Q: The target is DNA topoisomerase type IA zn finger domain-containing protein, from Bacilli.

Target sequence: MIGTCPKCQHHIVDKGEFLGCDNYPECKFTLPKKWSGKTIPKKNIQELLEKGTTSEIKGFKSKKGKNFNAKLKIVENRVTFDFDK

Starting antibody Fv: VH: EVQLQESGPSLVKPSQTLSLTCSVTGDPNIYLPHSWIRKFPGNKLEYMGYINPENKRFYHPSLKSRISITRDTSKNQHYLQLSSVTTEDTATYYCANAAYKYWGEGTLVTVSA VL: DIVLTQSPATLSVTPGDSVSLSCRASQSAKDYLHWYQQKSHESPRLLIKYASTLNSGIPSRFSGSGSGTDFTLSINSVETEDFGMYFCQQTYSKHRTFGGGTKLEIK

Folding the sequences together gives this model.
Amino acid sequence: MIGTCPKCQHHIVDKGEFLGCDNYPECKFTLPKKWSGKTIPKKNIQELLEKGTTSEIKGFKSKKGKNFNAKLKIVENRVTFDFDK
Amino acid sequence: EVQLQESGPSLVKPSQTLSLTCSVTGDPNIYLPHSWIRKFPGNKLEYMGYINPENKRFYHPSLKSRISITRDTSKNQHYLQLSSVTTEDTATYYCANAAYKYWGEGTLVTVSA
Amino acid sequence: DIVLTQSPATLSVTPGDSVSLSCRASQSAKDYLHWYQQKSHESPRLLIKYASTLNSGIPSRFSGSGSGTDFTLSINSVETEDFGMYFCQQTYSKHRTFGGGTKLEIK
Repeated sequence: MIGTCPKCQHHIVDKGEFLGCDNYPECKFTLPKKWSGKTIPKKNIQELLEKGTTSEIKGFKSKKGKNFNAKLKIVENRVTFDFDK
Repeated sequence: EVQLQESGPSLVKPSQTLSLTCSVTGDPNIYLPHSWIRKFPGNKLEYMGYINPENKRFYHPSLKSRISITRDTSKNQHYLQLSSVTTEDTATYYCANAAYKYWGEGTLVTVSA
Repeated sequence: DIVLTQSPATLSVTPGDSVSLSCRASQSAKDYLHWYQQKSHESPRLLIKYASTLNSGIPSRFSGSGSGTDFTLSINSVETEDFGMYFCQQTYSKHRTFGGGTKLEIK
């Protein structure tokens, strides 16, 4: 069990190519395993599911290949970068 | 860390609307599910309902004609309104989030003439 | 609604005893069953989530087992700070429910 679905509070489970809600198809919430080419550590996935945001994650790569660090946040069932602080 | 605090009146008259606010601080995850729970005299807990990140509400069937749960993300607040109260609504009211890991301190509301 | 029945209503023990508290569901909740402790004048504290997963920060003397309709909270070697109320909760159905509670008290 990966964590709690932010939409329906059932399990988020490993679906192979992505993480998804065990309450499918009634709940279609999913999270990617990778973001900007980087596999998201399990700790940070759990932070997203419990808190809606992560601690800083190192080693993302931009489209031009430049390294950068950032937090992730979840807004209305999608993941985005959080560049605040 | 995440902290939740209930606020509102401690005394409400029958037939009025009970209005409570849950303020979230410390790592405001207003976009995760937020729930209202109450504890009656005699240690019975009742799950009242919740609001999810898509603003979909899920209410206890016995309350659905009288309950409203809303939120204001700009203020990091969730709200409970319970209309047409009776003495049977006397309870300690809690807000909670994130699979009920974080709970507020609770606020006692007495419904009395 | 899924009705949760907790037994016994009261359990009197001496510190150092090991105990088990029962929660029985009227229909299957799979593993969507959670355990809380509530001491006087405090908010509920999540102990066990999803039937058997220990919440972070909870002492390892607490454990949970079961699935479907029969669930157990076990406390190995009760300590004085463990006395209080214990509630089970299911989140399997959209309408979440709590059990009636078990009071753990000093003999």

A: Every structure and binding effect described here is a computational prediction, not a measurement.

Q: With heavy (H:) and light (L:) chains each numbered sequentially, what's the likely effect of H:P33→L in CDR-H1?

A: Likely a gain in binding. The starting design has no reliable pose, whereas H:L33 makes a backbone-to-backbone hydrogen bond with target P6 and packs against C8 and Q9. Leucine has the backbone NH that proline lacks, which may explain the gain. This design becomes the current lead.

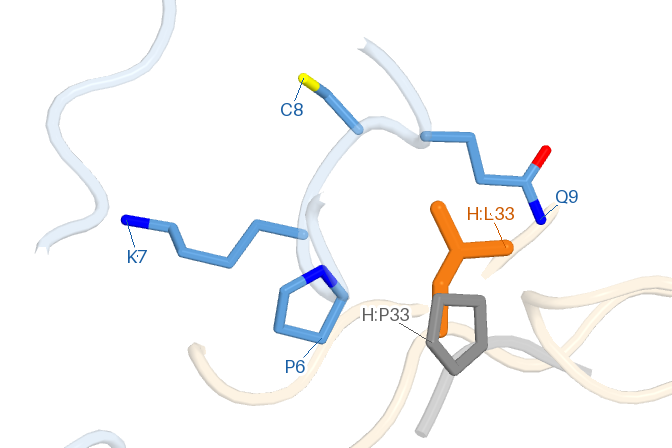
H:P33→L beside target P6, K7, C8 and Q9, with the old side chain gray, the new one orange and target residues blue. Throughout, dashed lines are the polar contacts of just the one model drawn; the text counts only contacts that most of the models share.

Q: Do H:N52→K in CDR-H2 and L:Y92→A in CDR-L3 make the binder stick better?

A: No, predicted binding worsens. In the current lead, H:N52 rests against target K7, while L:Y92 packs against target H10 and hydrogen-bonds to it through the backbone. The variant cannot be placed confidently. A positive charge beside K7 or the missing ring could be responsible.

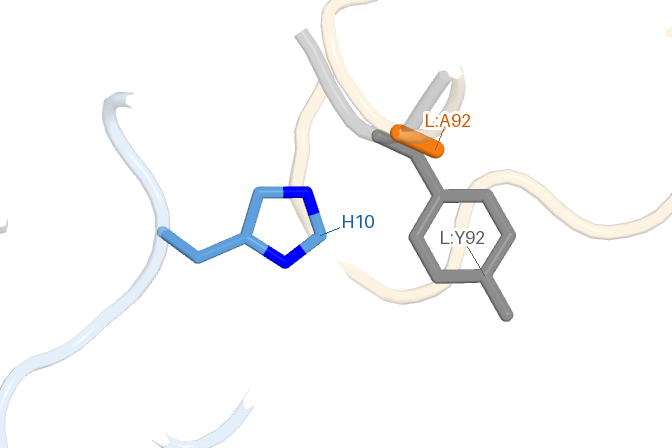
L:Y92→A beside target H10.

Q: Does H:N52→R with L:Y32→S in CDR-L1 make the association less stable?

A: Yes, much less stable in the prediction. L:Y32 packs against target H10 and H11 and hydrogen-bonds to D22 and the H11 backbone. Serine is probably too short to do the same, and arginine again puts positive charge near target K7. No dependable pose emerges, and the two effects cannot be separated.

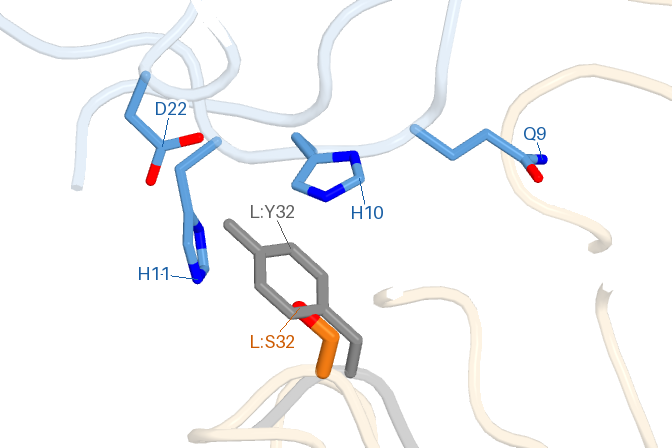
L:Y32→S with target Q9, H10, H11 and D22.

Q: With H:Y31→Q, H:N52→R and L:Y92→F, would the binder hold on more firmly?

A: No, less firmly, as modelled. H:Y31 in CDR-H1 lies against target I74 and V75, a hydrophobic patch, and L:Y92 against target H10. Phenylalanine keeps the ring, yet the pose becomes uncertain. All three designs with a positive residue at H:52 fare worse, although none tests it alone.

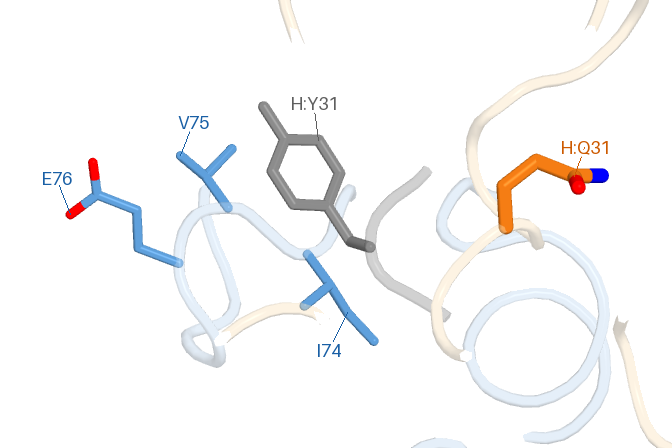
H:Y31→Q laid onto the earlier design's pose, with target I74, V75 and E76.

Q: Does L:Y32→A alone represent an improvement?

A: No, a large predicted regression, with no trustworthy pose. Alanine lacks both the ring that lies against target H10 and H11 and the hydroxyl that can reach D22. As the only substitution, it shows how heavily the current lead depends on this tyrosine.

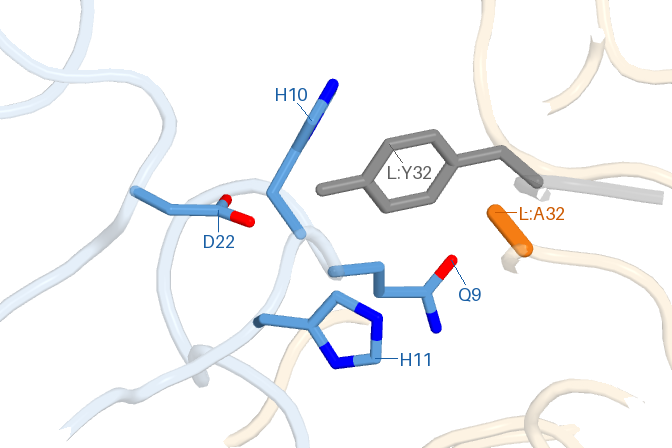
L:Y32→A with target Q9, H10, H11 and D22.

Q: Would H:E54→L in CDR-H2 with L:Y32→V be preferred over the current lead?

A: No, the current lead is predicted to bind far better. H:E54 forms a salt bridge with target K7 and touches N77, and leucine cannot pair with that charge. The variant's placement is unresolved. Valine, like serine and alanine, appears unable to stand in for L:Y32, though the lost acid may also contribute.

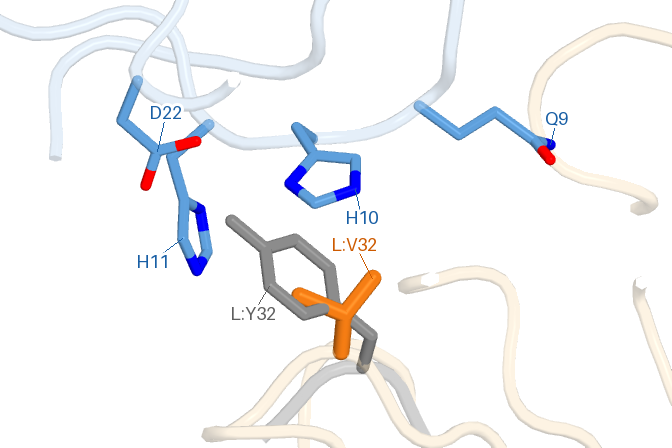
L:Y32→V with target Q9, H10, H11 and D22.

Q: What's the likely effect of L:D31→S in CDR-L1?

A: Likely a loss in binding, and the pose becomes unreliable. L:D31 hydrogen-bonds to target H11 and packs against it. Serine can also hydrogen-bond, so the aspartate's reach or charge is probably what suits the histidine.

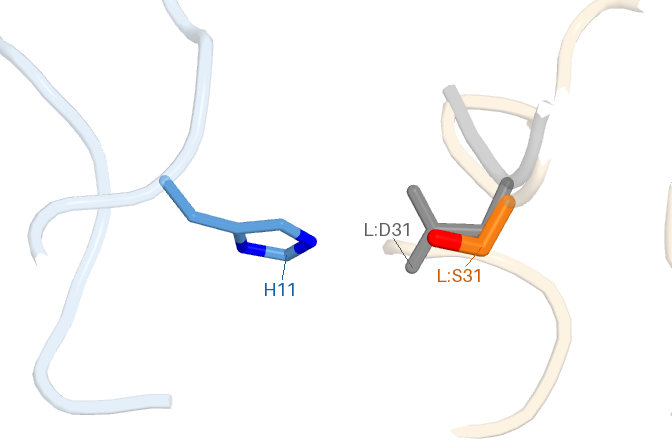
L:D31→S beside target H11.

Q: Do H:N29→L, H:Y31→K and L:R96→F make the binder stick better?

A: No, computed binding gets worse. In the current lead, H:N29 in CDR-H1 only grazes target K51, H:Y31 covers target I74 and V75, and L:R96 in CDR-L3 hydrogen-bonds to the target C8 backbone. Phenylalanine cannot donate that bond, but with three substitutions and no clear pose, the cause stays open.

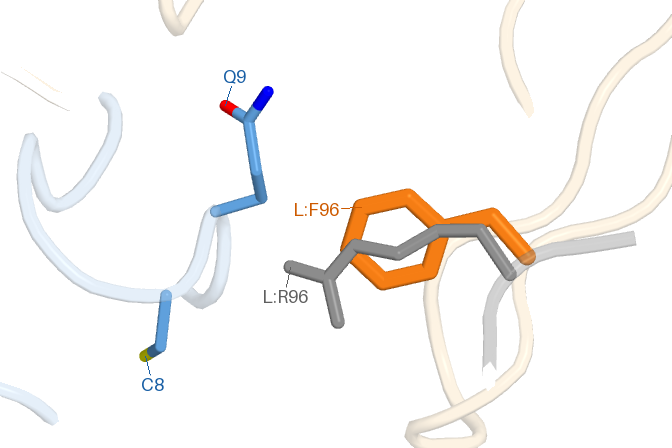
L:R96→F beside target C8 and Q9.

Q: Does H:N29→D with H:Y100→K in CDR-H3 make the association less stable?

A: Yes, it is expected to be less stable. H:Y100 packs against target Q9 and hydrogen-bonds to it, and a flexible lysine may replace that ring poorly. H:N29 has little contact to lose, but without a settled pose the aspartate cannot be ruled out.

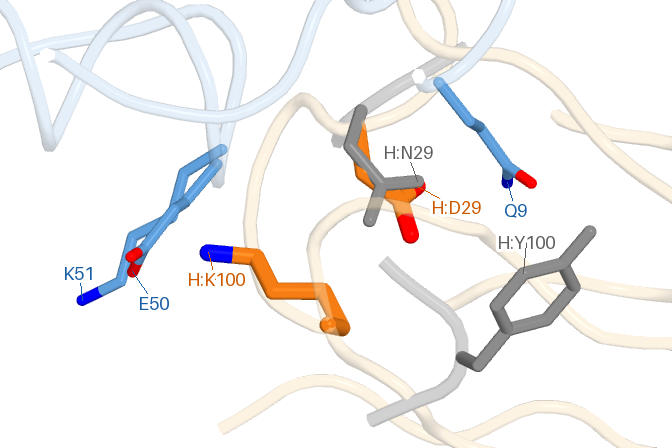
H:Y100→K and H:N29→D laid onto the earlier design's pose, with target Q9, E50 and K51.

Q: With L:K49→R in the framework, would the binder hold on more firmly?

A: No, about as firmly as before in the prediction. The lysine has no consistent target contact, and arginine merely brushes target M1. Elsewhere, H:K101 comes to rest against target E50. Keeping the charge at this peripheral position seems to change little, and the substitution is not carried forward.

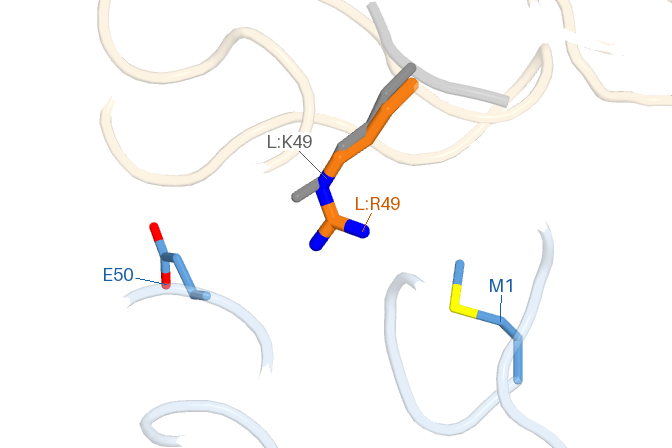
L:K49→R with target M1 and E50.

Q: Does H:L32→Q in CDR-H1 with L:R96→L represent an improvement?

A: No, predicted binding is neither better nor worse. H:L32 packs against target P6 and K51, whereas glutamine hydrogen-bonds to the backbone of target L49 and E50 and packs against E50. L:L96 gives up arginine's bond to target C8 and hardly reaches Q9. H:N52 also loses its packing on target K7, and H:E54 on N77. Gains and losses may cancel, and the current lead stays.

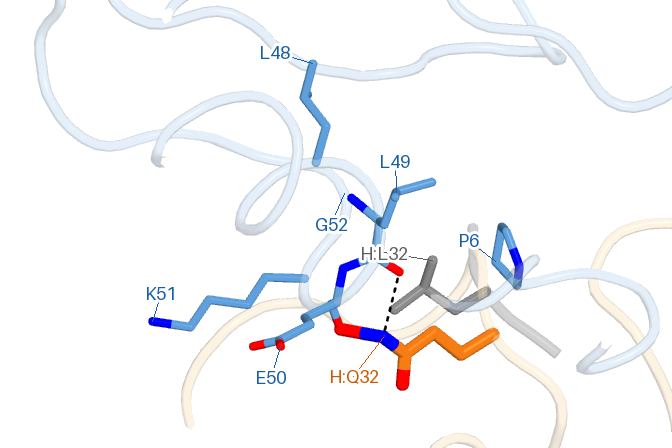
H:L32→Q with target P6, L49, E50 and K51.

Q: Would H:Y31→K, H:L32→N and L:R96→F be preferred over the current lead?

A: No, the current lead is modelled to bind better. The substitutions replace side chains touching target I74 and V75, P6 and K51, and C8, respectively, and no convincing pose remains. H:Y31→K and L:R96→F have now appeared together in two poorer designs, so neither can be singled out.

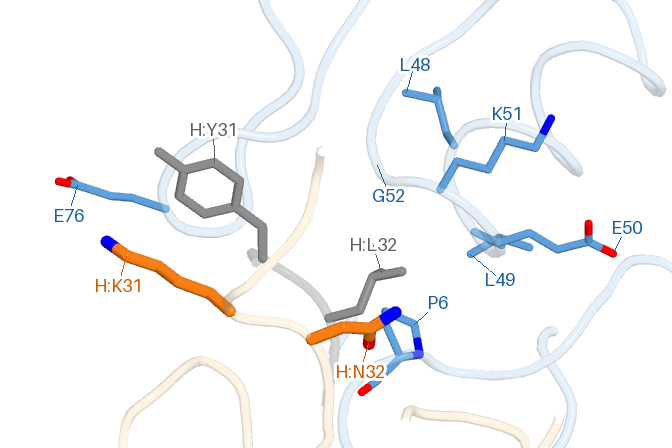
H:L32→N and H:Y31→K with target P6, E50, K51 and E76.

Q: What's the likely effect of H:Y31→D with H:L32→Q?

A: Likely a gain in binding. H:D31 gives up the tyrosine's packing on target I74 and V75 and only skims P6, while H:Q32 packs against P6. Nearby, H:I30 gains contact with target K51 and G52, and H:L33 with K7, although H:N52 and H:E54 lose their packing on K7 and N77, respectively. The benefit may come from the loop settling differently, since the new side chains explain little. Both substitutions enter the current lead.

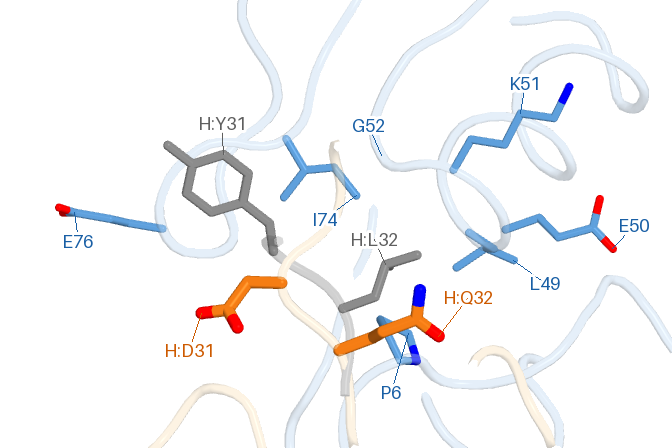
H:L32→Q and H:Y31→D with target P6, K51, G52 and I74.

Q: Do H:P28→Y and H:I30→T in CDR-H1, with L:K94→H in CDR-L3, make the binder stick better?

A: Yes, predicted binding improves. H:Y28 packs against target K51, where proline made no lasting contact. H:T30 loses isoleucine's packing on target P6, K51 and G52 and its backbone bond to K51. Instead, H:N29 bonds to the K51 and G52 backbone, and H:D27 forms a salt bridge with target K71. L:94 has no stable contact either way.

Hydrogen bonds from H:N52, L:Y32 and L:Y92 to target K7, H11 and H10, respectively, disappear. The rearranged CDR-H1 plausibly outweighs them, though no substitution can be credited alone. All three carry forward.

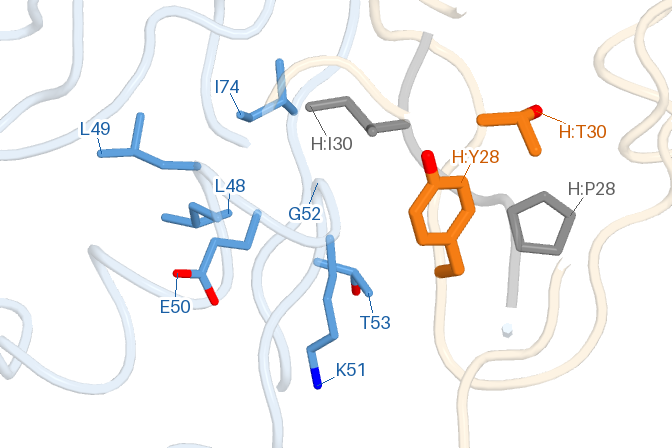
H:I30→T and H:P28→Y with target E50, K51, G52 and I74.

Q: Does H:E54→D with H:K101→V in CDR-H3 make the association less stable?

A: No, it is predicted to become more stable. In the current lead, H:E54 only grazes target N77, whereas the shorter aspartate forms a salt bridge with target K7. H:V101 still packs against target E50 but loses lysine's salt bridge to it. H:N52 regains its bond to the K7 backbone and L:Y50 gains packing on target T4, while H:N29 loses its bond to G52. A better fit around K7 may explain the gain, but the substitutions are not tested separately. Both are kept.

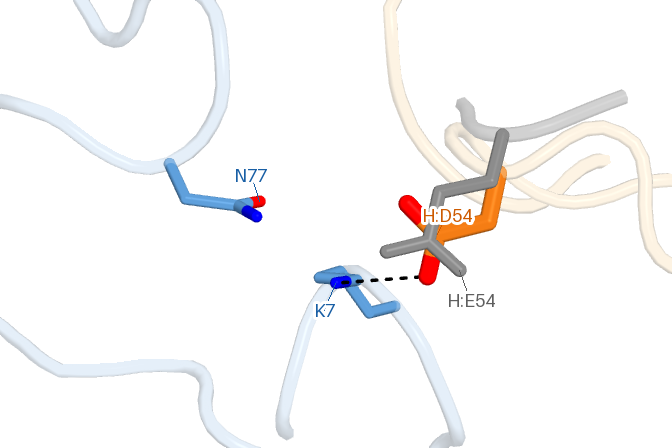
H:E54→D beside target K7 and N77.

Q: Which design is best overall?

A: This last one, predicted to bind far better than the start, with moderate confidence in its interface. It carries H:P28→Y, H:I30→T, H:Y31→D, H:L32→Q, H:P33→L, H:E54→D, H:K101→V and L:K94→H.

Final sequence: VH: EVQLQESGPSLVKPSQTLSLTCSVTGDYNTDQLHSWIRKFPGNKLEYMGYINPDNKRFYHPSLKSRISITRDTSKNQHYLQLSSVTTEDTATYYCANAAYVYWGEGTLVTVSA VL: DIVLTQSPATLSVTPGDSVSLSCRASQSAKDYLHWYQQKSHESPRLLIKYASTLNSGIPSRFSGSGSGTDFTLSINSVETEDFGMYFCQQTYSHHRTFGGGTKLEIK

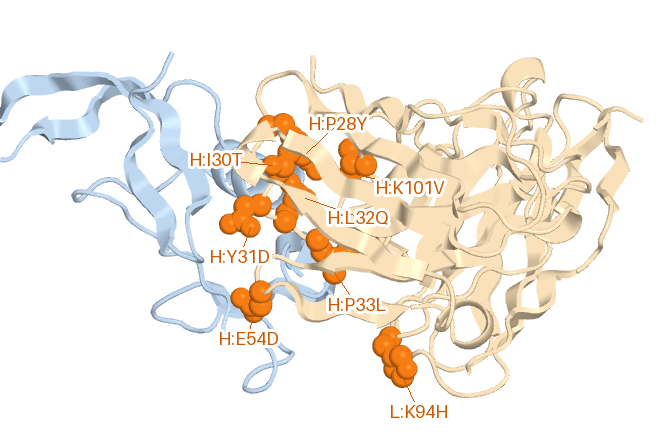
The final complex, with the target pale blue, the binder pale orange and side chains that differ from the start as orange spheres.

Q: What does this target want from a binder?

A: The predictions favor close engagement of target P6 through H11. The clearest evidence, from single substitutions, supports leucine over proline at H:33, bonding to the P6 backbone, with tyrosine at L:32 and aspartate at L:31 against the target histidines. The final model also places a short acid at H:54 and a neutral amide at H:52 by target K7, while H:Y100, L:Y50 and L:R96 hydrogen-bond around Q9.

At a second patch, the predictions favor aromatic H:Y28 and H:Y102 against target K51, the amides of H:Q32 and H:N97 bonding to the E50 backbone, H:N29 bonding through its backbone to K51, and acidic H:D27 paired with K71.

Above all, they disfavor small side chains at L:32, and they also count against serine at L:31. On weaker evidence from combined substitutions, avoid positive charge at H:52, lysine at H:31 or H:100, and phenylalanine at L:96.